Engineer: The target is the bacterial lipoprotein LprI: MQEAYQTRLVQLAIADPATATPPVLTYRCPTQDGPLTAQFYNQFDPKTAVLNWKGDQVIVFVELSGSGARYGRQGIEYWEHQGEVRLDFHGATFVCRTS

The starting design is a 91-residue minibinder: SILDYDPENEEDVEKFFETNNELAAKALNYLHQNKGSKSKKAREAKRFMDLVDKYGPLSPSDDMKKFRKQVRKLKKNKRFRRLVRVVERLQ

How does it sit?

Analyst: Every structure and binding effect here is computed, not measured. The binder's first helix lies across target strands bearing Phe40, Val62 and Tyr71. Its second and third helices and the loop between them gather around the target's loop from Leu64 to Gly68.

Engineer: Take p.Leu58Ala. This binder loop leucine rests against target Gly66, and its backbone hydrogen-bonds to Ser65 and Gly66.

Analyst: That is a large predicted loss, with no reliable placement on the target. Alanine has the same backbone groups, so the leucine side chain probably helps hold this loop in position.

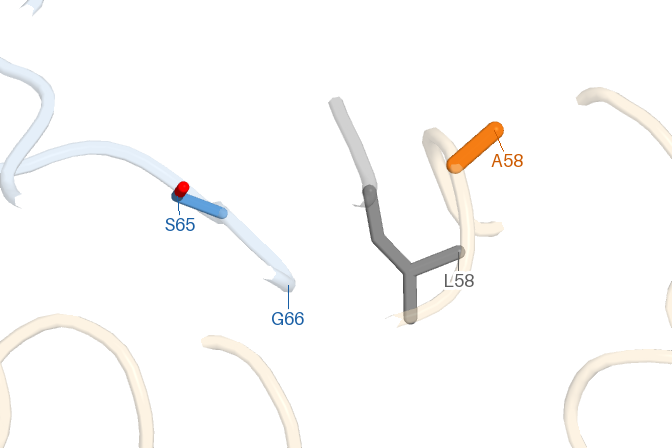
Binder p.Leu58Ala beside target Ser65 and Gly66, with the old side chain gray, the new one orange and target residues blue. Throughout, dashed lines are the polar contacts of just the one model drawn; the discussion ignores those that don't recur across predictions.

Engineer: What about p.Leu28Ala + p.Met49Ala + p.Val52Leu + p.Leu58Gln? Besides Leu58's contacts, Leu28 meets target Phe40 and Glu80, Met49 grazes Gly68, and Val52 touches Ser67.

Analyst: This candidate is a far poorer predicted binder, and its position is uncertain. Losing nonpolar bulk at three sites may contribute, but no single substitution can be blamed.

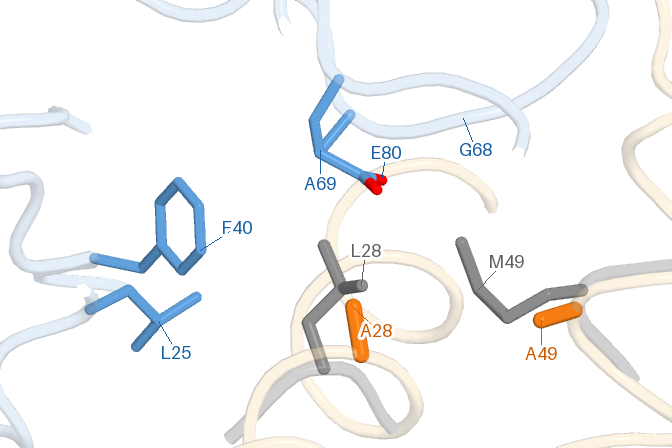
Binder p.Leu28Ala + p.Met49Ala overlaid on the earlier pose, near target Phe40, Gly68 and Glu80.

Engineer: And p.Glu22Ala? The glutamate touches target Asn42 and forms a salt bridge with Lys47.

Analyst: The predicted loss is large, and no clear binding arrangement emerges. Alanine cannot pair with Lys47, which suggests that the salt bridge helps anchor the first helix.

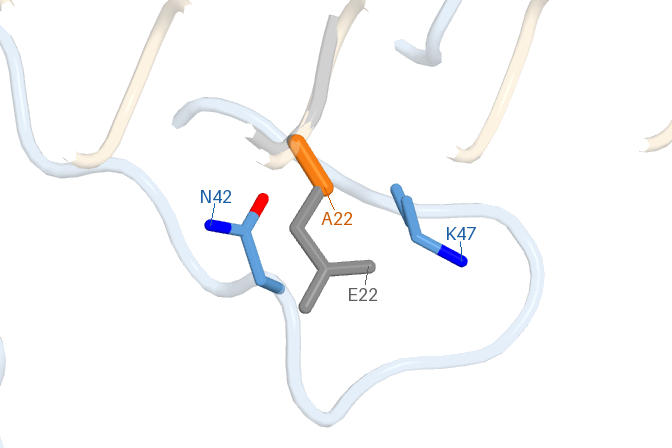
Binder p.Glu22Ala overlaid on the earlier pose, beside target Asn42 and Lys47.

Engineer: How does p.Glu22Arg fare at the same site?

Analyst: It too is a much poorer predicted binder, without a dependable pose. Arginine offers length but puts positive charge beside Lys47. Both results point to a need for negative charge.

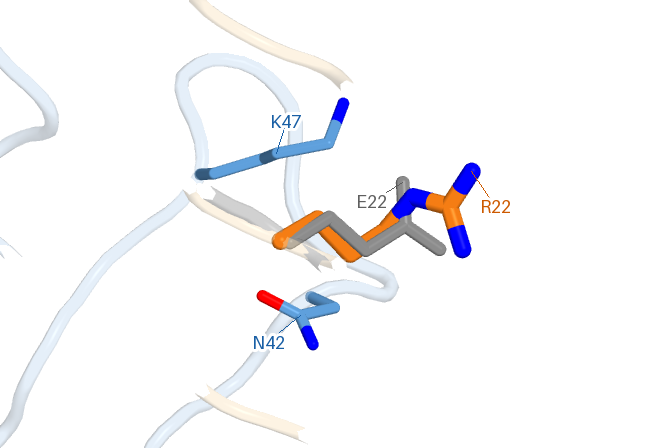
Binder p.Glu22Arg overlaid on the earlier pose, beside target Asn42 and Lys47.

Engineer: Consider p.Ala25Phe, where the alanine sits against target Phe40.

Analyst: A large predicted loss follows, leaving the docking unresolved. The helix probably lies too close to the target's strands to admit a ring.

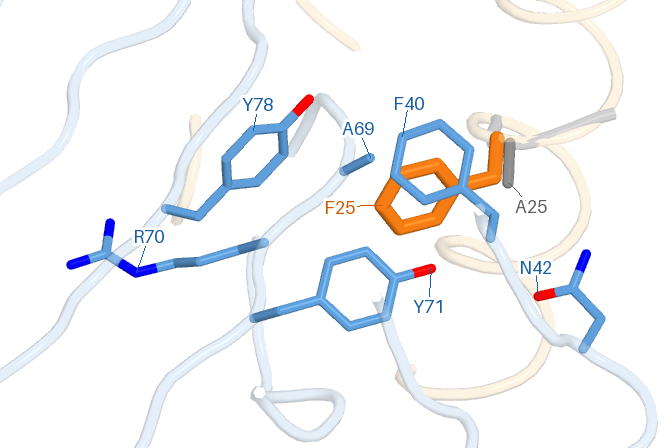
Binder p.Ala25Phe overlaid on the earlier pose, near target Phe40, Ala69 and Tyr71.

Engineer: In p.Phe17Asp + p.Phe67Leu, the first ring covers target Gly66 and the second meets Leu64 and Ser65.

Analyst: The pair gives a far poorer predicted binder with no trustworthy placement. Burying aspartate's charge against the loop could be costly, though its effect is not isolated.

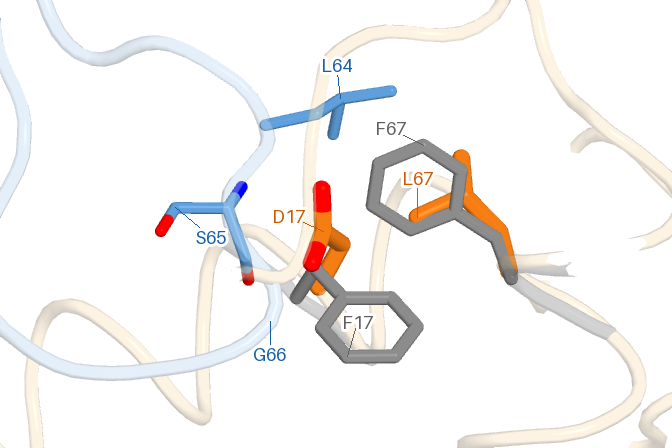
Binder p.Phe17Asp + p.Phe67Leu overlaid on the earlier pose, by target Leu64, Ser65 and Gly66.

Engineer: What does p.Met49Gln do alone? The methionine only brushes target Gly68.

Analyst: It brings a large predicted loss and an uncertain pose. So faint a contact does not explain that; methionine may instead support the binder's own helix packing.

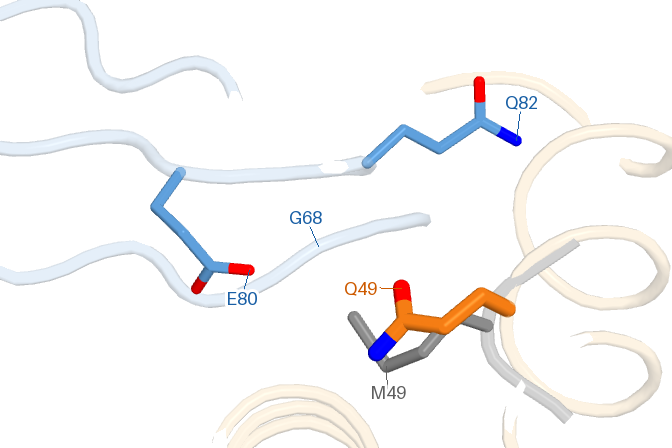
Binder p.Met49Gln near target Gly68, Glu80 and Gln82.

Engineer: Then p.Val52Thr + p.Phe67Leu? Val52 touches target Ser67, while Phe67 lies against Leu64 and Ser65.

Analyst: Predicted binding is about unchanged, so the starting design remains the incumbent. Thr52 skims Gly66 to Gly68, and Leu67 has no lasting target contact. Binder Phe17 gains Leu64 and Ser65, perhaps offsetting a lost backbone bond from Leu58. Tolerance of Leu67 here casts suspicion on Asp17 earlier.

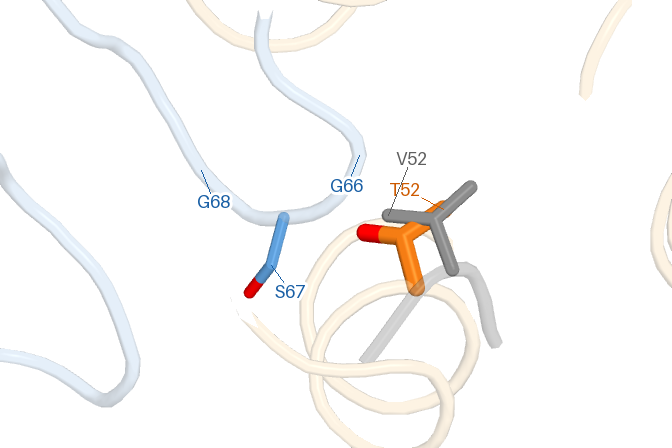
Binder p.Val52Thr beside target Gly66, Ser67 and Gly68.

Engineer: How about p.Phe17Tyr + p.Leu58Met? Both original side chains lean on target Gly66.

Analyst: Together they cause a large predicted loss, and the binder finds no definite seat. The added hydroxyl or the more flexible methionine may upset a close fit.

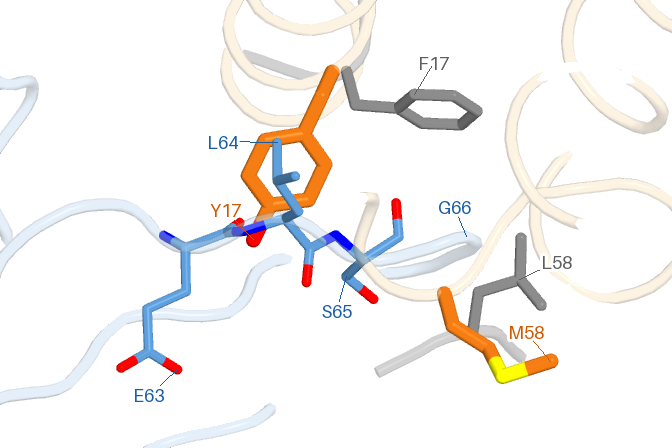
Binder p.Phe17Tyr + p.Leu58Met overlaid on the earlier pose, along target Glu63 to Gly66.

Engineer: Take p.Asn29Gln + p.Gln70Lys. Asn29 touches target Pro23, and Gln70 hydrogen-bonds to the backbone of Gly66.

Analyst: This is a better predicted binder and becomes the incumbent. Gln29 keeps Pro23 and reaches Phe40, while Lys70 preserves the backbone bond. Binder Phe17 picks up Leu64 as Glu14 releases it, and Leu58 loses its backbone bond to Gly66. Glutamine's extra reach may help, but the pair shares the credit.

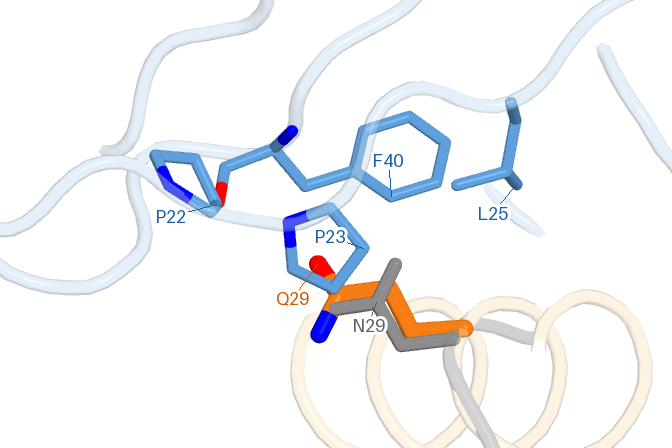
Binder p.Asn29Gln near target Pro23, Leu25 and Phe40.

Engineer: On that incumbent, what of p.Lys35Arg + p.Lys70Arg? The lysines hydrogen-bond to the target backbone at Ser99 and Gly66, respectively.

Analyst: The result is a large predicted loss, with no convincing pose. Charge is conserved, so arginine's broader tip may fit poorly at one or both sites.

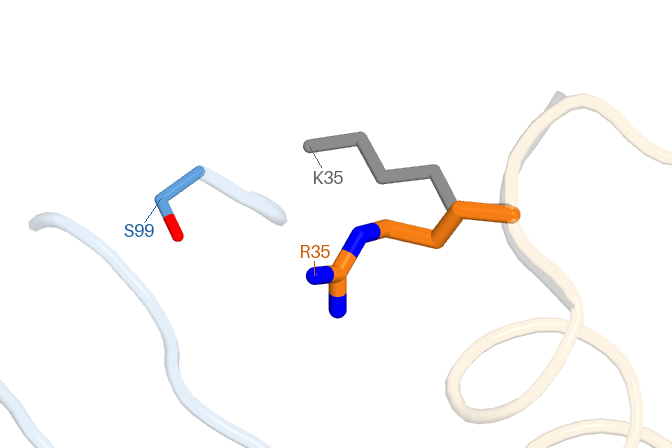
Binder p.Lys35Arg overlaid on the earlier pose, beside target Ser99.

Engineer: And p.Leu28Gly + p.Gln29Asp + p.Phe67Leu + p.Lys70Gln? Leu28 meets target Phe40 and Glu80, Gln29 meets Pro23 and Phe40, Phe67 touches Leu64, and Lys70 bonds to Gly66.

Analyst: It is a much poorer predicted binder that cannot be placed reliably. Leu67 and Gln70 are each tolerated elsewhere, so I suspect helix-loosening glycine or the new charge near Phe40.

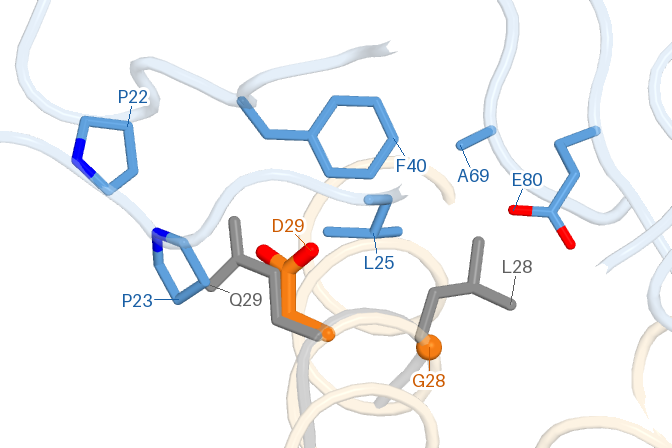
Binder p.Gln29Asp + p.Leu28Gly overlaid on the earlier pose, near target Pro23, Phe40 and Glu80.

Engineer: Consider p.Glu18Val + p.Val52Ala + p.Pro60Glu + p.Phe67Leu. The old residues touch target Val62, Ser67, Arg70 and Leu64, respectively.

Analyst: Here the predicted gain is large, and all four carry forward in the new incumbent. Val18 contacts Val62 and Lys47, Ala52 grazes Gly66 and Ser67, and neither Glu60 nor Leu67 keeps a stable contact. Binder Phe17 and Asn20 gain backbone bonds to the target loop, although Asn21 loses its bond to Tyr71 and Leu28 leaves Phe40. A nonpolar neighbor for Val62 and a better-seated loop are plausible reasons, but the substitutions cannot be separated.

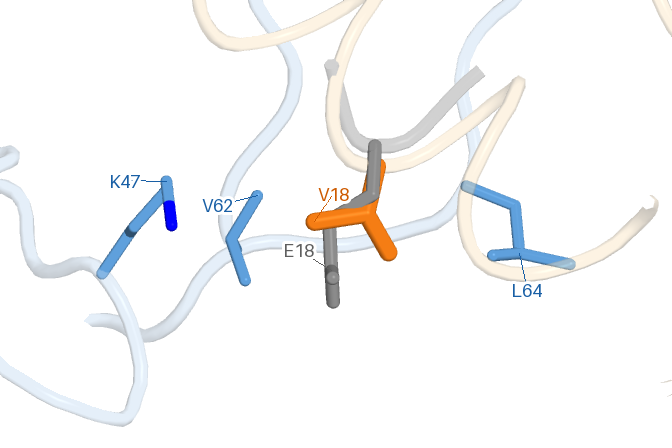
Binder p.Glu18Val beside target Lys47, Val62 and Leu64.

Engineer: What happens with p.Ala24Gly? The alanine now nestles against target Gly68 and Ala69.

Analyst: That makes a far poorer predicted binder. Glycine scarcely reaches either residue, and binder Pro57 loses Ser67. Removing the methyl probably leaves a gap and loosens the helix.

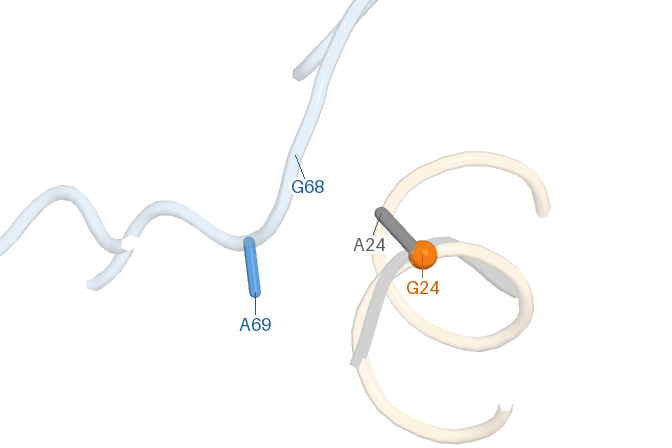
Binder p.Ala24Gly beside target Gly68 and Ala69.

Engineer: Then p.Phe17Asn + p.Asp50Glu? Phe17 covers target Leu64 to Gly66 and shares a backbone bond with Ser65; Asp50 hydrogen-bonds to Gln82.

Analyst: The predicted loss is large and the placement doubtful. A small amide probably cannot replace the ring's broad surface, though the longer acid may contribute.

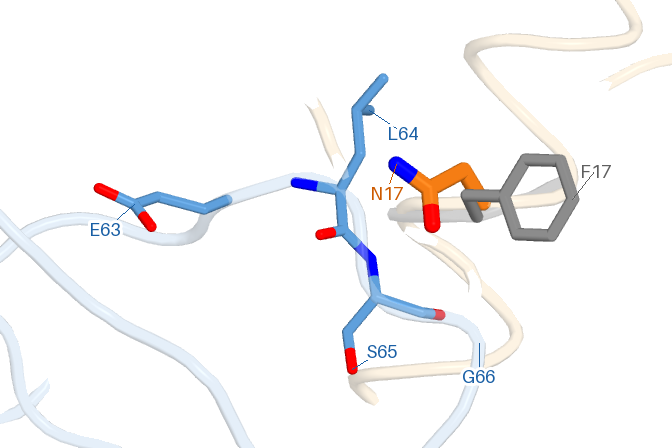
Binder p.Phe17Asn overlaid on the earlier pose, along target Glu63 to Gly66.

Engineer: How does p.Ala24Glu fare, at the site facing target Gly68 and Ala69?

Analyst: It is roughly neutral for predicted binding, and the incumbent stays. Glu24 lies against Ser67 and Gly68 and hydrogen-bonds to the Gly68 backbone, while binder Asp53 loses packing with Gln82. Position 24 seems to need a side chain, but not necessarily a small one.

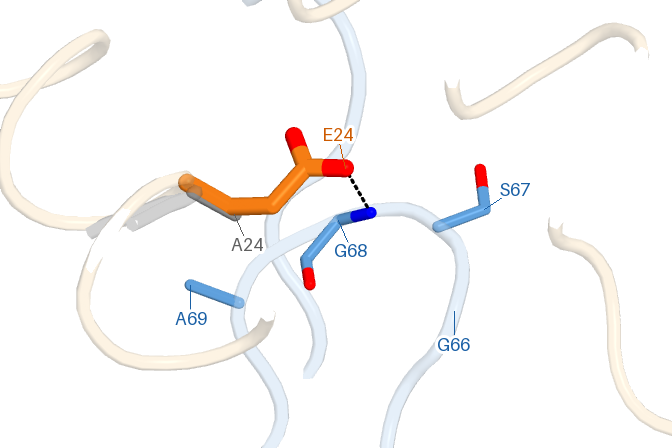
Binder p.Ala24Glu along target Gly66 to Ala69.

Engineer: And p.Leu28Ile? In the incumbent, this leucine contacts only target Glu80.

Analyst: That yields a clear predicted gain, making it the incumbent. Ile28 keeps Glu80 and recovers Phe40. Branching closer to the backbone probably puts nonpolar surface where the ring can meet it.

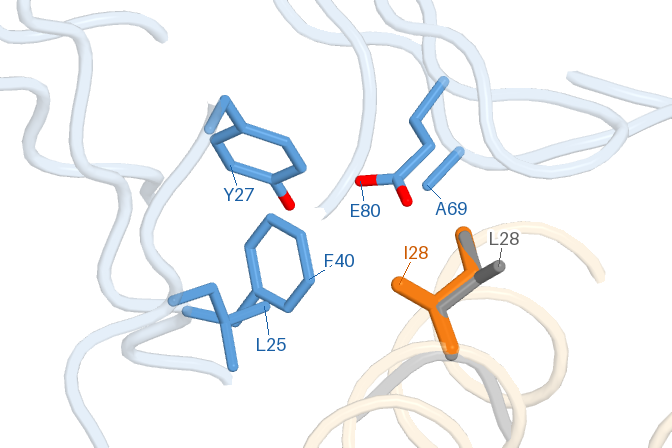
Binder p.Leu28Ile near target Leu25, Phe40 and Glu80.

Engineer: Take p.Phe17Leu + p.Asn21Asp + p.Ala24Thr + p.Pro57Tyr. Phe17 covers target Leu64 to Gly66, Ala24 meets Gly68 and Ala69, and Pro57 touches Ser67. Asn21 sits among Val62, Ser65, Ala69 and Arg70, bonding to the Glu63 and Arg70 backbone.

Analyst: This candidate is a far poorer predicted binder, lacking a credible pose. Aspartate cannot donate hydrogen bonds as asparagine does, which may matter, but any of the four could be responsible.

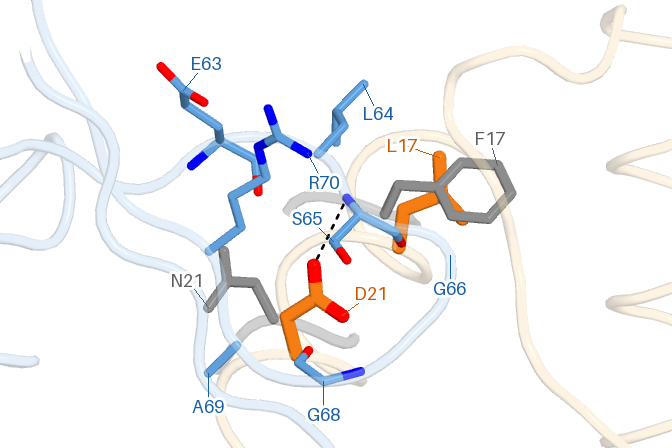
Binder p.Asn21Asp + p.Phe17Leu near target Glu63 to Gly66, Ala69 and Arg70.

Engineer: What about p.Ala25Ile + p.Gln33Asn + p.Ala52Gly + p.Leu58Met? Ala25 touches target Phe40, Gln33 meets Pro23, Ala52 brushes Gly66 and Ser67, and Leu58 rests on Leu64 and Ser65.

Analyst: It shows a large predicted loss. Ile25 adds Ala69 and Tyr71, Asn33 lets go of Pro23, and Gly52 and Met58 keep their predecessors' contacts. Binder Asn21 regains Tyr71, but Val18 loses Val62, Ile28 loses Phe40 and Gln29 loses Pro23. The bulkier Ile25 may wedge the helix away, though that is not isolated.

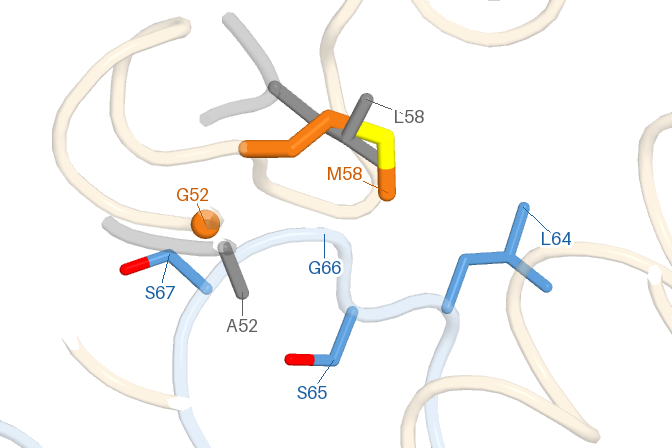
Binder p.Leu58Met + p.Ala52Gly along target Leu64 to Ser67.

Engineer: Which design is best overall?

Analyst: The one carrying p.Glu18Val + p.Leu28Ile + p.Asn29Gln + p.Val52Ala + p.Pro60Glu + p.Phe67Leu + p.Gln70Lys. It is a far better predicted binder than the start, with a confidently modelled interface: SILDYDPENEEDVEKFFVTNNELAAKAIQYLHQNKGSKSKKAREAKRFMDLADKYGPLSESDDMKKLRKKVRKLKKNKRFRRLVRVVERLQ

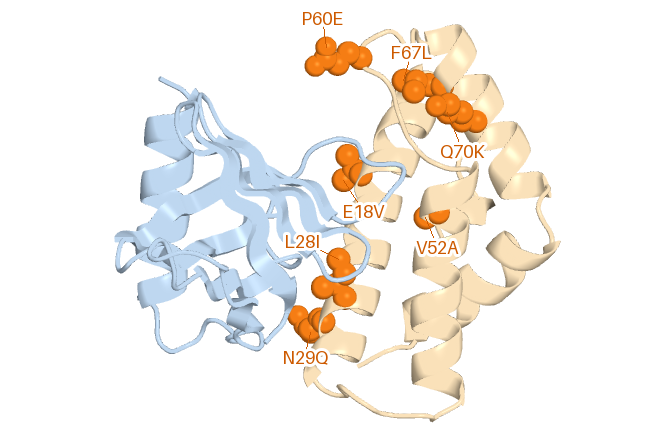
The final complex, with the target pale blue, the binder pale orange and side chains that differ from the start as orange spheres.

Engineer: So what does this target want?

Analyst: The predictions favor a close-fitting first helix, with an acid at binder position 22 for target Lys47, and small Ala25 and branched Ile28 against Phe40. Position 24 takes alanine or glutamate beside target Gly68. Binder Leu58 and Met49 are worth keeping, the latter perhaps for the fold.

On evidence from combined substitutions, they also favor binder Phe17 over the target's Leu64 to Gly66, Val18 beside Val62 and Gln29 near Pro23. The amides of binder Asn20 and Asn21 suit the exposed target backbone, while position 67 needs no aromatic ring.

They disfavor alanine or positive charge at binder position 22, glycine at 24, bulk at 25, glutamine at 49 and a shortened side chain at 58.